Changing a nanobody against a ribbon-helix-helix protein

The target was a ribbon-helix-helix domain-containing protein from Alphaproteobacteria.

Target sequence: MAEVRAEGAPTIALDPGDQRLEKHSVTLFQHRTSLSLEPPFWAALRRLAAARGQSLNALIAEIDAARSGNLSSALRVWVLQQISAGR

Starting nanobody, numbered sequentially along the chain: QVQLQESGGGLVQPGGSLRLSCAASGLTSSLYFMSWYRQAPGKERELVATTLSSGGLEQYADSVKGRFTISRDNAKNTVSLQMNSLKPEDTAVYYCNLMVWRAGRFYNYWGQGTQVTVSS

Modelled complex:
């Protein structure tokens, strides 16, 4: 049975899919690779790429070239730093 | 609303340790970062350590790797930063940051900052 929420509790509706990884194929330096990120990160990357006048693939390639660690982690941290800087 | 409460800053000698703590209240989102940033005089604010609520990310600035450890208590919505082997260059104001996904966007919440001073 589904639980009924208490009236008056300040609740933001949770989207359980927000933490679920979505897999996308990208091309980096002429290699196809699979990249998995939570949907909010895909949304943020698309918005930030558009704001910069870049395709999503071009933005990801730029971040990949500059990273020192795992690409999916670098993308999440990049999004964190862009948004914390007001972008 | 979301509020952040920081504690644990202070004065310590080189080689010493401190533990910073940050408690978030009002948080109901399923996806968020809890992070520590720092800002030294004359420098830009820099990310020190971050952890993601989904459990897939724990990342550190190169300058603190091996010395600092971020930890998260999800039951209490608390993040801590254990700082060992402190150096004078670690002197800065340390800020707790919460970046929360809600209503189709990420939003930032910042603590008031806590001073860490490493000096003889």
């Amino acid at each position: 049975m589904a639980e009924v929420r208490a009236e008056g509790a300040p609740t933001i509706a949770l989207d359980p899919g927000d933490q679920r990884l979505e897999k996308h194929s990208v091309t980096l330096f002429q290699h196809r690779t699979s990249l998995s990120l939570e949907p909010p990160f895909w949304a943020a990357l698309r918005r930030l790429a558009a704001a910069r006048g870049q395709s999503l693939n071009a933005l990801i390639a730029e971040i990949d070239a500059a990273r020192s660690g795992n690409l999916s982690s670098a993308l999440r941290v990049w999004v964190l730093q862009q948004i914390s800087a007001g972008r | 609303q979301v509020q952040l409460q920081e504690s644990g800053g202070g004065l310590v000698q080189p080689g010493g340790s401190l533990r910073l703590s940050c408690a978030a209240s009002g948080l109901t989102s399923s996806l968020y970062f809890m992070s520590w940033y720092r800002q030294a005089p004359g420098k830009e604010r820099e990310l020190v350590a971050t952890t993601l609520s989904s459990g897939g990310l724990e990342q550190y600035a190169d300058s603190v790797k091996g010395r600092f450890t971020i930890s998260r208590d999800n039951a209490k919505n608390t993040v801590s930063l254990q700082m060992n082997s402190l150096k004078p260059e670690d002197t800065a104001v340390y800020y707790c940051n919460l970046m929360v996904w809600r209503a189709g966007r990420f939003y930032n919440y910042w603590g008031q900052g806590t001073q860490v001073t490493v000096s003889s």

However plausible they seem, all the structures and binding effects here were computed, not measured.

The first mutant carried R105Q, and the modelled interaction stayed about the same. Neither arginine nor glutamine at this CDR3 position kept in touch with the target, so the positive charge seemed dispensable. The starting design remained the reference, the best design so far.

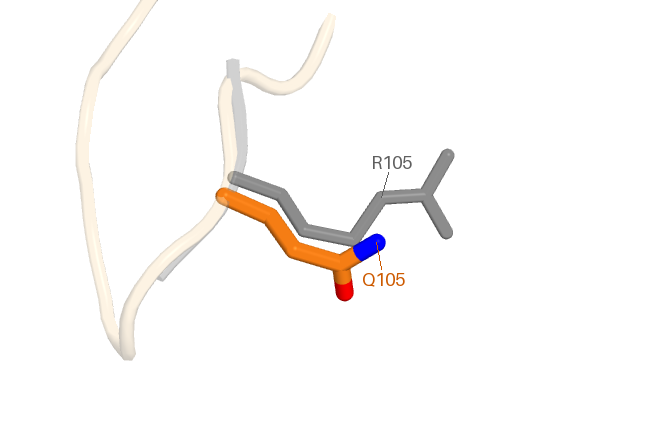
R105Q, with the old side chain gray and the new one orange; target residues, blue in these close-ups, are too distant to appear. These views use one predicted model apiece and draw its polar contacts as dashes; the text goes by what most predictions agree on, which may be fewer bonds.

Combining N97S, V100Y and R105Q made the modelled interaction stronger, and this mutant became the reference. None of the new CDR3 side chains held a lasting contact, though Asn97 had grazed target Leu80. The nanobody settled differently: its Met99 reached target Ser84, while contacts including Trp101's hydrogen bond to target Asp18 disappeared. These contacts did not explain the gain, and no single change could be credited.

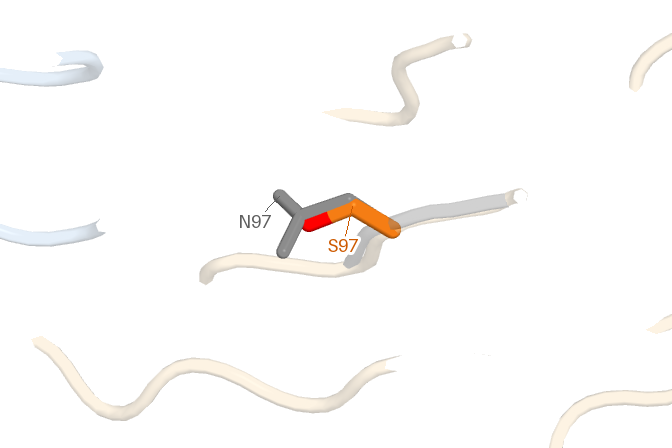
N97S, with the old binder laid onto the new pose and no target residue near enough to draw.

With Y32W in CDR1, the modelled interaction got weaker, and the reference was kept. Neither ring engaged the target consistently, yet the nanobody moved. The larger tryptophan may have disturbed its own loop, but direct contacts offered no explanation.

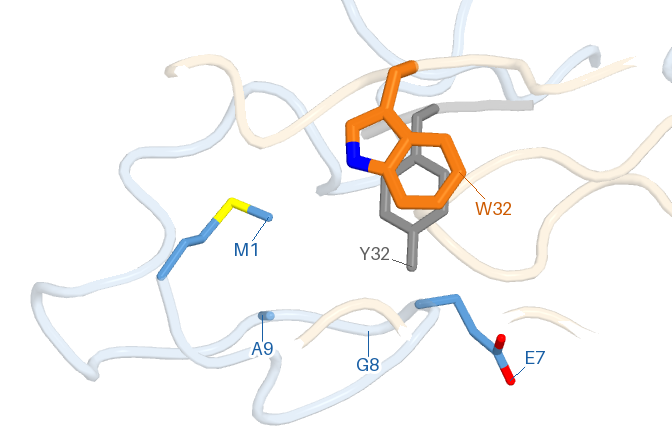
Y32W, shown with target Met1, Glu7, Gly8 and Ala9.

T28I, F33M and S35I together left the modelled interaction far weaker, with no reliable placement of the nanobody, and were dropped. In the reference, CDR1's Phe33 lay against target Phe41, Arg76 and Leu80, Ser35 brushed Leu80, and Thr28 had no regular partner. Losing the flat aromatic ring or crowding position 35 could each have been responsible.

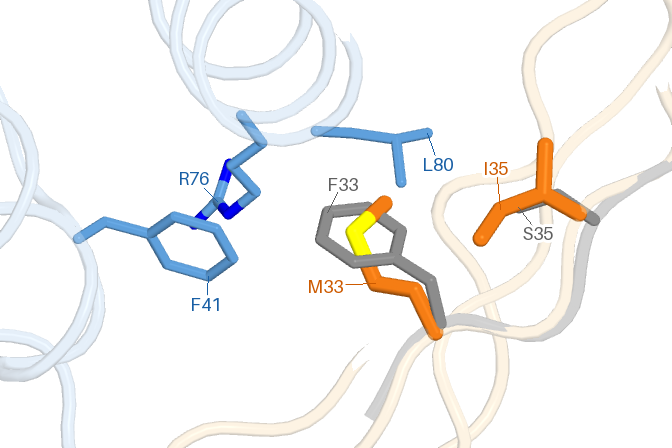
F33M and S35I laid onto the earlier pose, with target Phe41, Arg76 and Leu80.

Next came M99V, which strengthened the modelled interaction and gave a new reference. Methionine at this CDR3 position had touched target Leu80, Ile83 and Ser84; valine kept the hydrophobic pair and let go of the serine. A short, branched side chain probably covered this helical surface with less flexibility to give up on binding.

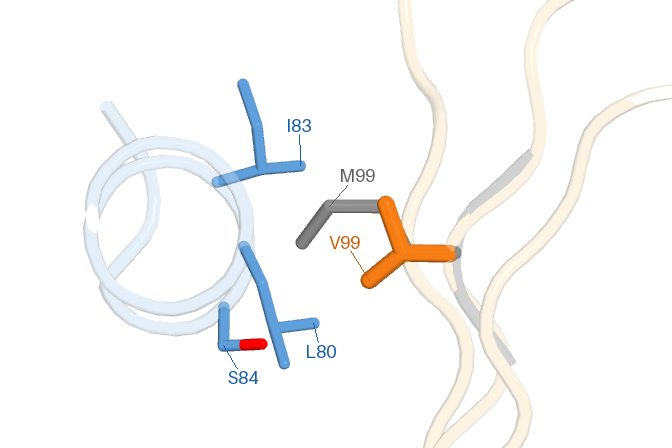
M99V, with the old binder laid onto the new pose beside target Leu80, Ile83 and Ser84.

F106Y made the modelled interaction much weaker and was not retained. Phe106 in CDR3 had nestled among target Pro40, Phe41, Ala44, Val79 and Ile83. Tyrosine hydrogen-bonded to the backbone of Pro40 and Phe41, but lost its nonpolar contact with Phe41, and the nanobody shifted. The pocket apparently had little room for a hydroxyl, even one that found partners.

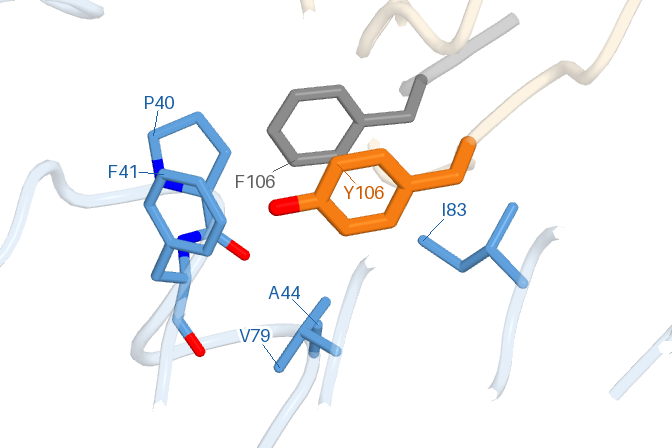
F106Y among target Pro40, Phe41, Ala44, Val79 and Ile83.

For S30G, F33I and N108L together, the modelled interaction was far weaker, so the reference stood. Gly30 only skimmed target Gln19, where serine had made a backbone hydrogen bond. Ile33 kept target Phe41 and Leu80 but fell short of Arg76. In CDR3, Leu108 rested against target Ser84, losing asparagine's hydrogen bond to that backbone and its contact with Ile83. Binder Leu31 regained Gln19, but with every changed position giving something up, the blame could not be assigned.

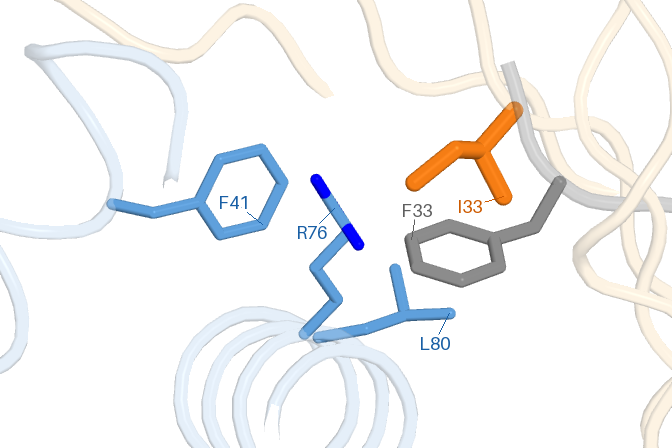
F33I beside target Phe41, Arg76 and Leu80.

V99P sharply weakened the modelled interaction and was discarded. Valine had sat against target Leu80 and Ile83, whereas the proline mutant could not be placed with confidence. Proline is also small and nonpolar, but it restricts the backbone and lacks an amide hydrogen, so it may have distorted the base of CDR3.

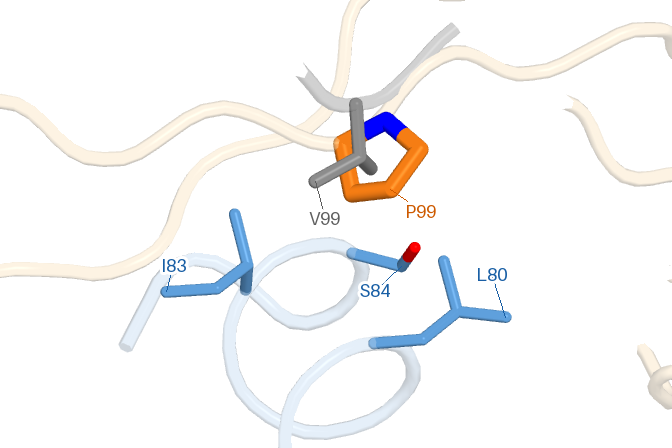
V99P laid onto the earlier pose, with target Leu80, Ile83 and Ser84.

The mutant with S35Y also had a much weaker modelled interaction and was set aside. Ser35 had just reached target Leu80, and with tyrosine no dependable complex emerged. The serine's light contact probably did not mean there was room for a ring.

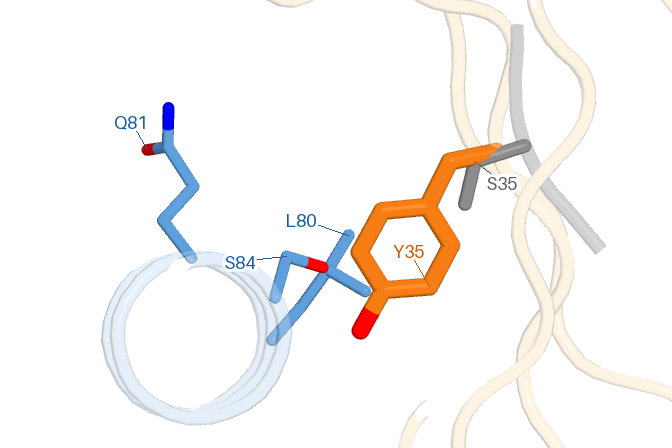
S35Y laid onto the earlier pose, near target Leu80, Gln81 and Ser84.

When S30H, A103G and F106L were combined, the modelled interaction became far weaker, and none was kept. The nanobody's position was now uncertain. Ser30 had hydrogen-bonded through its backbone to target Gln19, CDR3's Ala103 had no persistent contact, and Phe106 had filled the hydrophobic pocket. Leucine might have underfilled that pocket, though it was not tested alone.

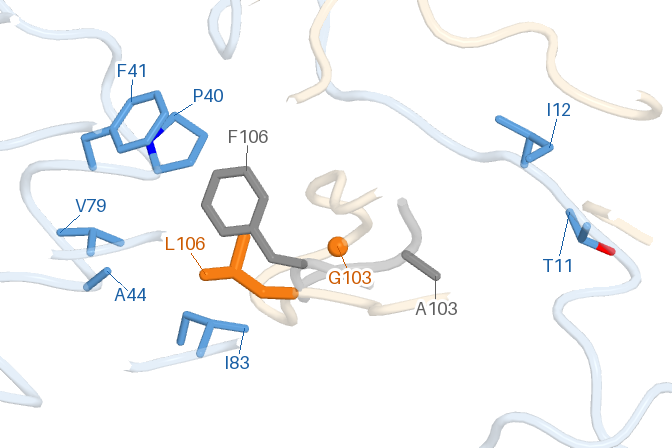
F106L and A103G, with target Thr11, Ile12, Pro40, Phe41, Ala44, Val79 and Ile83.

S35V weakened the modelled interaction greatly, leaving the reference in place. Valine grazed target Ser84 instead of Leu80, and the nanobody was displaced. Binder Gln59 and Ser97 gained hydrogen bonds to target Gln81 and Ser84, but Ser30 lost Gln19, and Leu31 lost Glu38 and Pro40. Together with the tyrosine result, this suggested that position 35 needed to stay small, and perhaps polar.

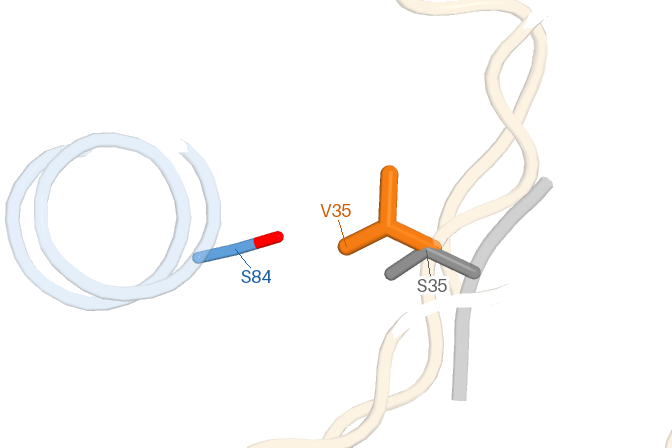
S35V, with the old binder laid onto the new pose next to target Ser84.

After S97T, the modelled interaction was essentially unchanged, and serine stayed. Ser97 had faintly touched target Ser84; threonine did not, although framework Tyr37 now leaned against it. Either small hydroxyl side chain seemed acceptable at this peripheral position.

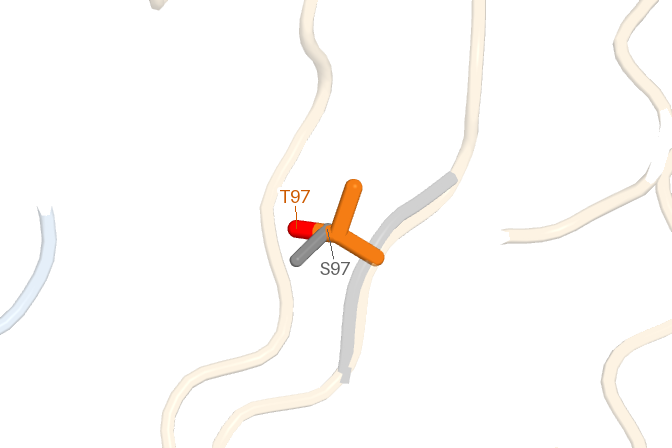
S97T, with the old binder laid onto the new pose and no target residue within drawing distance.

A far weaker modelled interaction followed S30A, L52K and F106V, which were rejected. No trustworthy arrangement of the complex was found. In the reference, Ser30 had bonded to target Gln19, while CDR2's Leu52 and CDR3's Phe106 both touched target Phe41. Placing a charge beside that ring and shrinking the pocket residue were both plausible causes, but could not be separated.

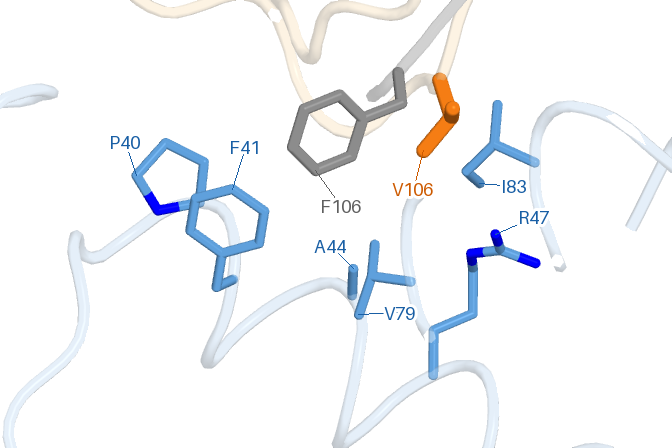
F106V laid onto the earlier pose, with target Pro40, Phe41, Ala44, Arg47, Val79 and Ile83.

On its own, S30G made the modelled interaction stronger, and this mutant took over as the reference. Glycine preserved the backbone hydrogen bond to target Gln19, which needed no side chain. Meanwhile binder Val2 and Leu27 came against Ile12 in the target's N-terminal loop, and Gly26 formed a backbone-to-backbone hydrogen bond with it. Glycine's freedom probably let CDR1 lie alongside that loop. The earlier loss with S30G therefore seemed to depend on F33I, N108L or both.

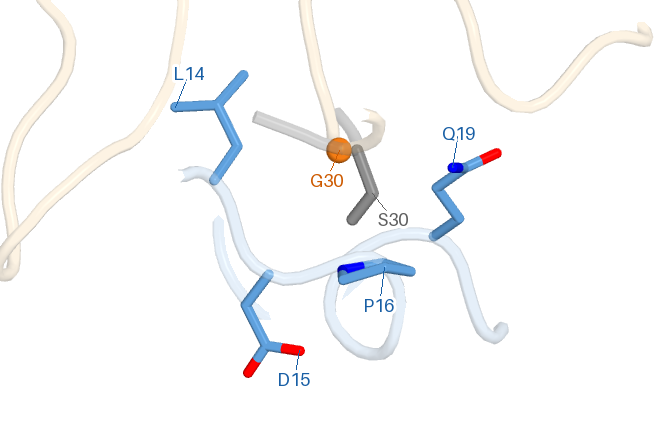
S30G, with the old binder laid onto the new pose near target Leu14, Asp15, Pro16 and Gln19.

L31M left the modelled interaction much weaker and was not adopted. Methionine kept the CDR1 leucine's contacts with target Asp18, Glu38, Pro40 and Phe41, and even added Gln19. However, binder Ser29 and Ser54 lost their contacts with Gln19, and Thr28 lost target Ala13. The longer side chain may have gained its reach at its neighbours' expense.

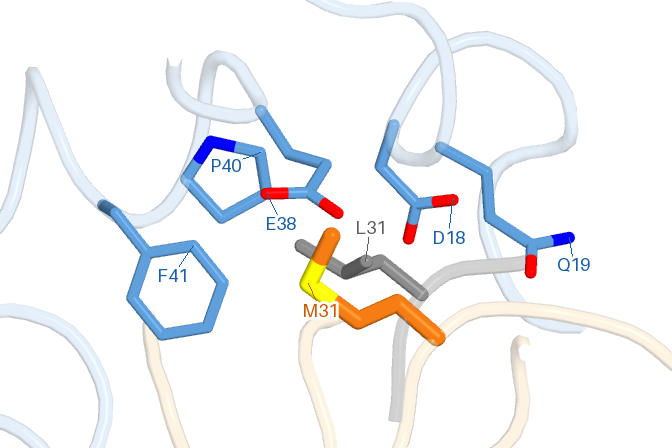
L31M among target Asp18, Gln19, Glu38, Pro40 and Phe41.

With T28M, the modelled interaction got weaker, so threonine was retained. In the current reference, Thr28 touched target Ala13 and hydrogen-bonded to the backbones of Ile12 and Leu14. Methionine merely brushed Ile12, the nanobody moved, and its Gly26 and Leu27 lost their hold on the loop. Threonine's hydroxyl and preference for an extended backbone probably helped align the chains.

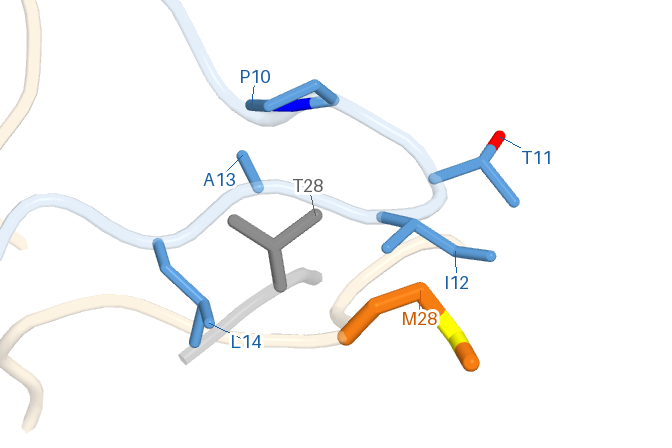
T28M beside target Pro10, Thr11, Ile12, Ala13 and Leu14.

The change L27Y weakened the modelled interaction and was not carried forward. Leucine had lain against target Ile12 and Leu14, but tyrosine found no stable partner. Binder Val2, Gly26 and Thr28 also lost contacts with Ile12, while Tyr37 gained one with target Ser84. A compact aliphatic side chain seemed to secure this loop better than a bulky ring with a polar tip.

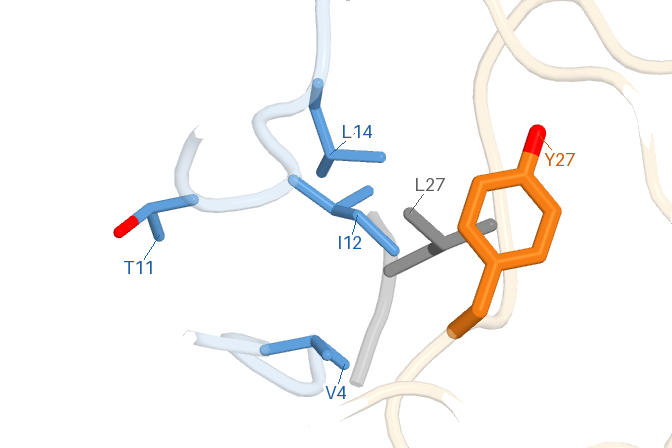
L27Y with target Val4, Thr11, Ile12 and Leu14.

L31F, L57P and F106L gave a far weaker modelled interaction, and the reference held. The mutant had no convincing position on the target. Leu31 had fitted beside target Glu38, Pro40 and Phe41, CDR2's Leu57 had covered target Ser73, Arg76 and Val77, and Phe106 had occupied the pocket. Added bulk, a constrained backbone or the missing pocket ring could each have contributed.

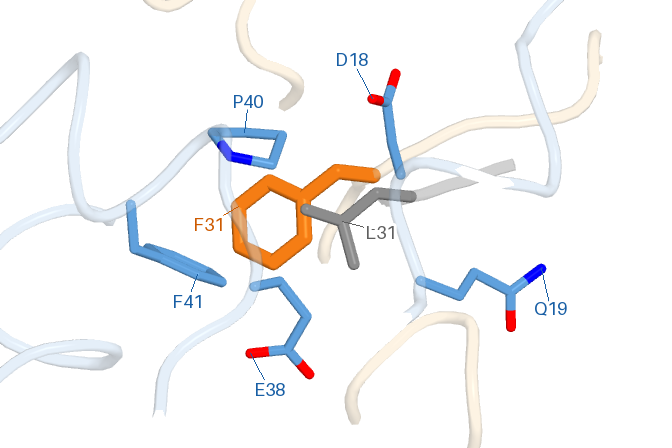
L31F laid onto the earlier pose, with target Asp18, Gln19, Glu38, Pro40 and Phe41.

The best design overall was thus the reference carrying S30G, N97S, M99V, V100Y and R105Q. Its modelled interaction was far stronger than the starting design's, and its interface was predicted with confidence. Tyr100, which had no lasting contact when introduced, now lay against target Ile12 and Leu14, as did binder Arg102.

Final sequence: QVQLQESGGGLVQPGGSLRLSCAASGLTSGLYFMSWYRQAPGKERELVATTLSSGGLEQYADSVKGRFTISRDNAKNTVSLQMNSLKPEDTAVYYCSLVYWRAGQFYNYWGQGTQVTVSS

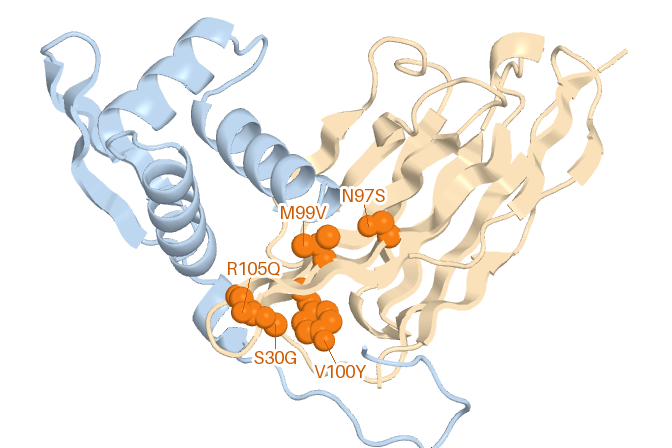
The final complex, with the target pale blue, the binder pale orange and side chains that differ from the start as orange spheres.

What the predictions favored, above all, was close-fitting nonpolar cover for the target's helical surface. Binder Phe106 filled the pocket formed by Pro40, Phe41, Ala44, Val79 and Ile83, and Val99 suited Leu80 and Ile83. Binder Phe33, Leu52 and Leu57 extended that cover across Phe41, Arg76 and Val77, although they were changed only in combinations. At the rim, binder Ser54 and Tyr37 hydrogen-bonded to target Glu38 and Ser84.

The predictions also favored a CDR1 able to follow the target's loop from Ile12 to Leu14 and reach Gln19: aliphatic leucine at 27, hydrogen-bonding threonine at 28, flexible glycine at 30 and leucine at 31. Binder positions 97 and 105 tolerated the modest changes tried. The things to avoid were a hydroxyl on the ring at 106, proline at 99, bulkier side chains at 27, 32 and 35, and methionine at 28 or 31. An extra contact or hydrogen bond did not improve predicted binding when it came at the cost of the surrounding fit.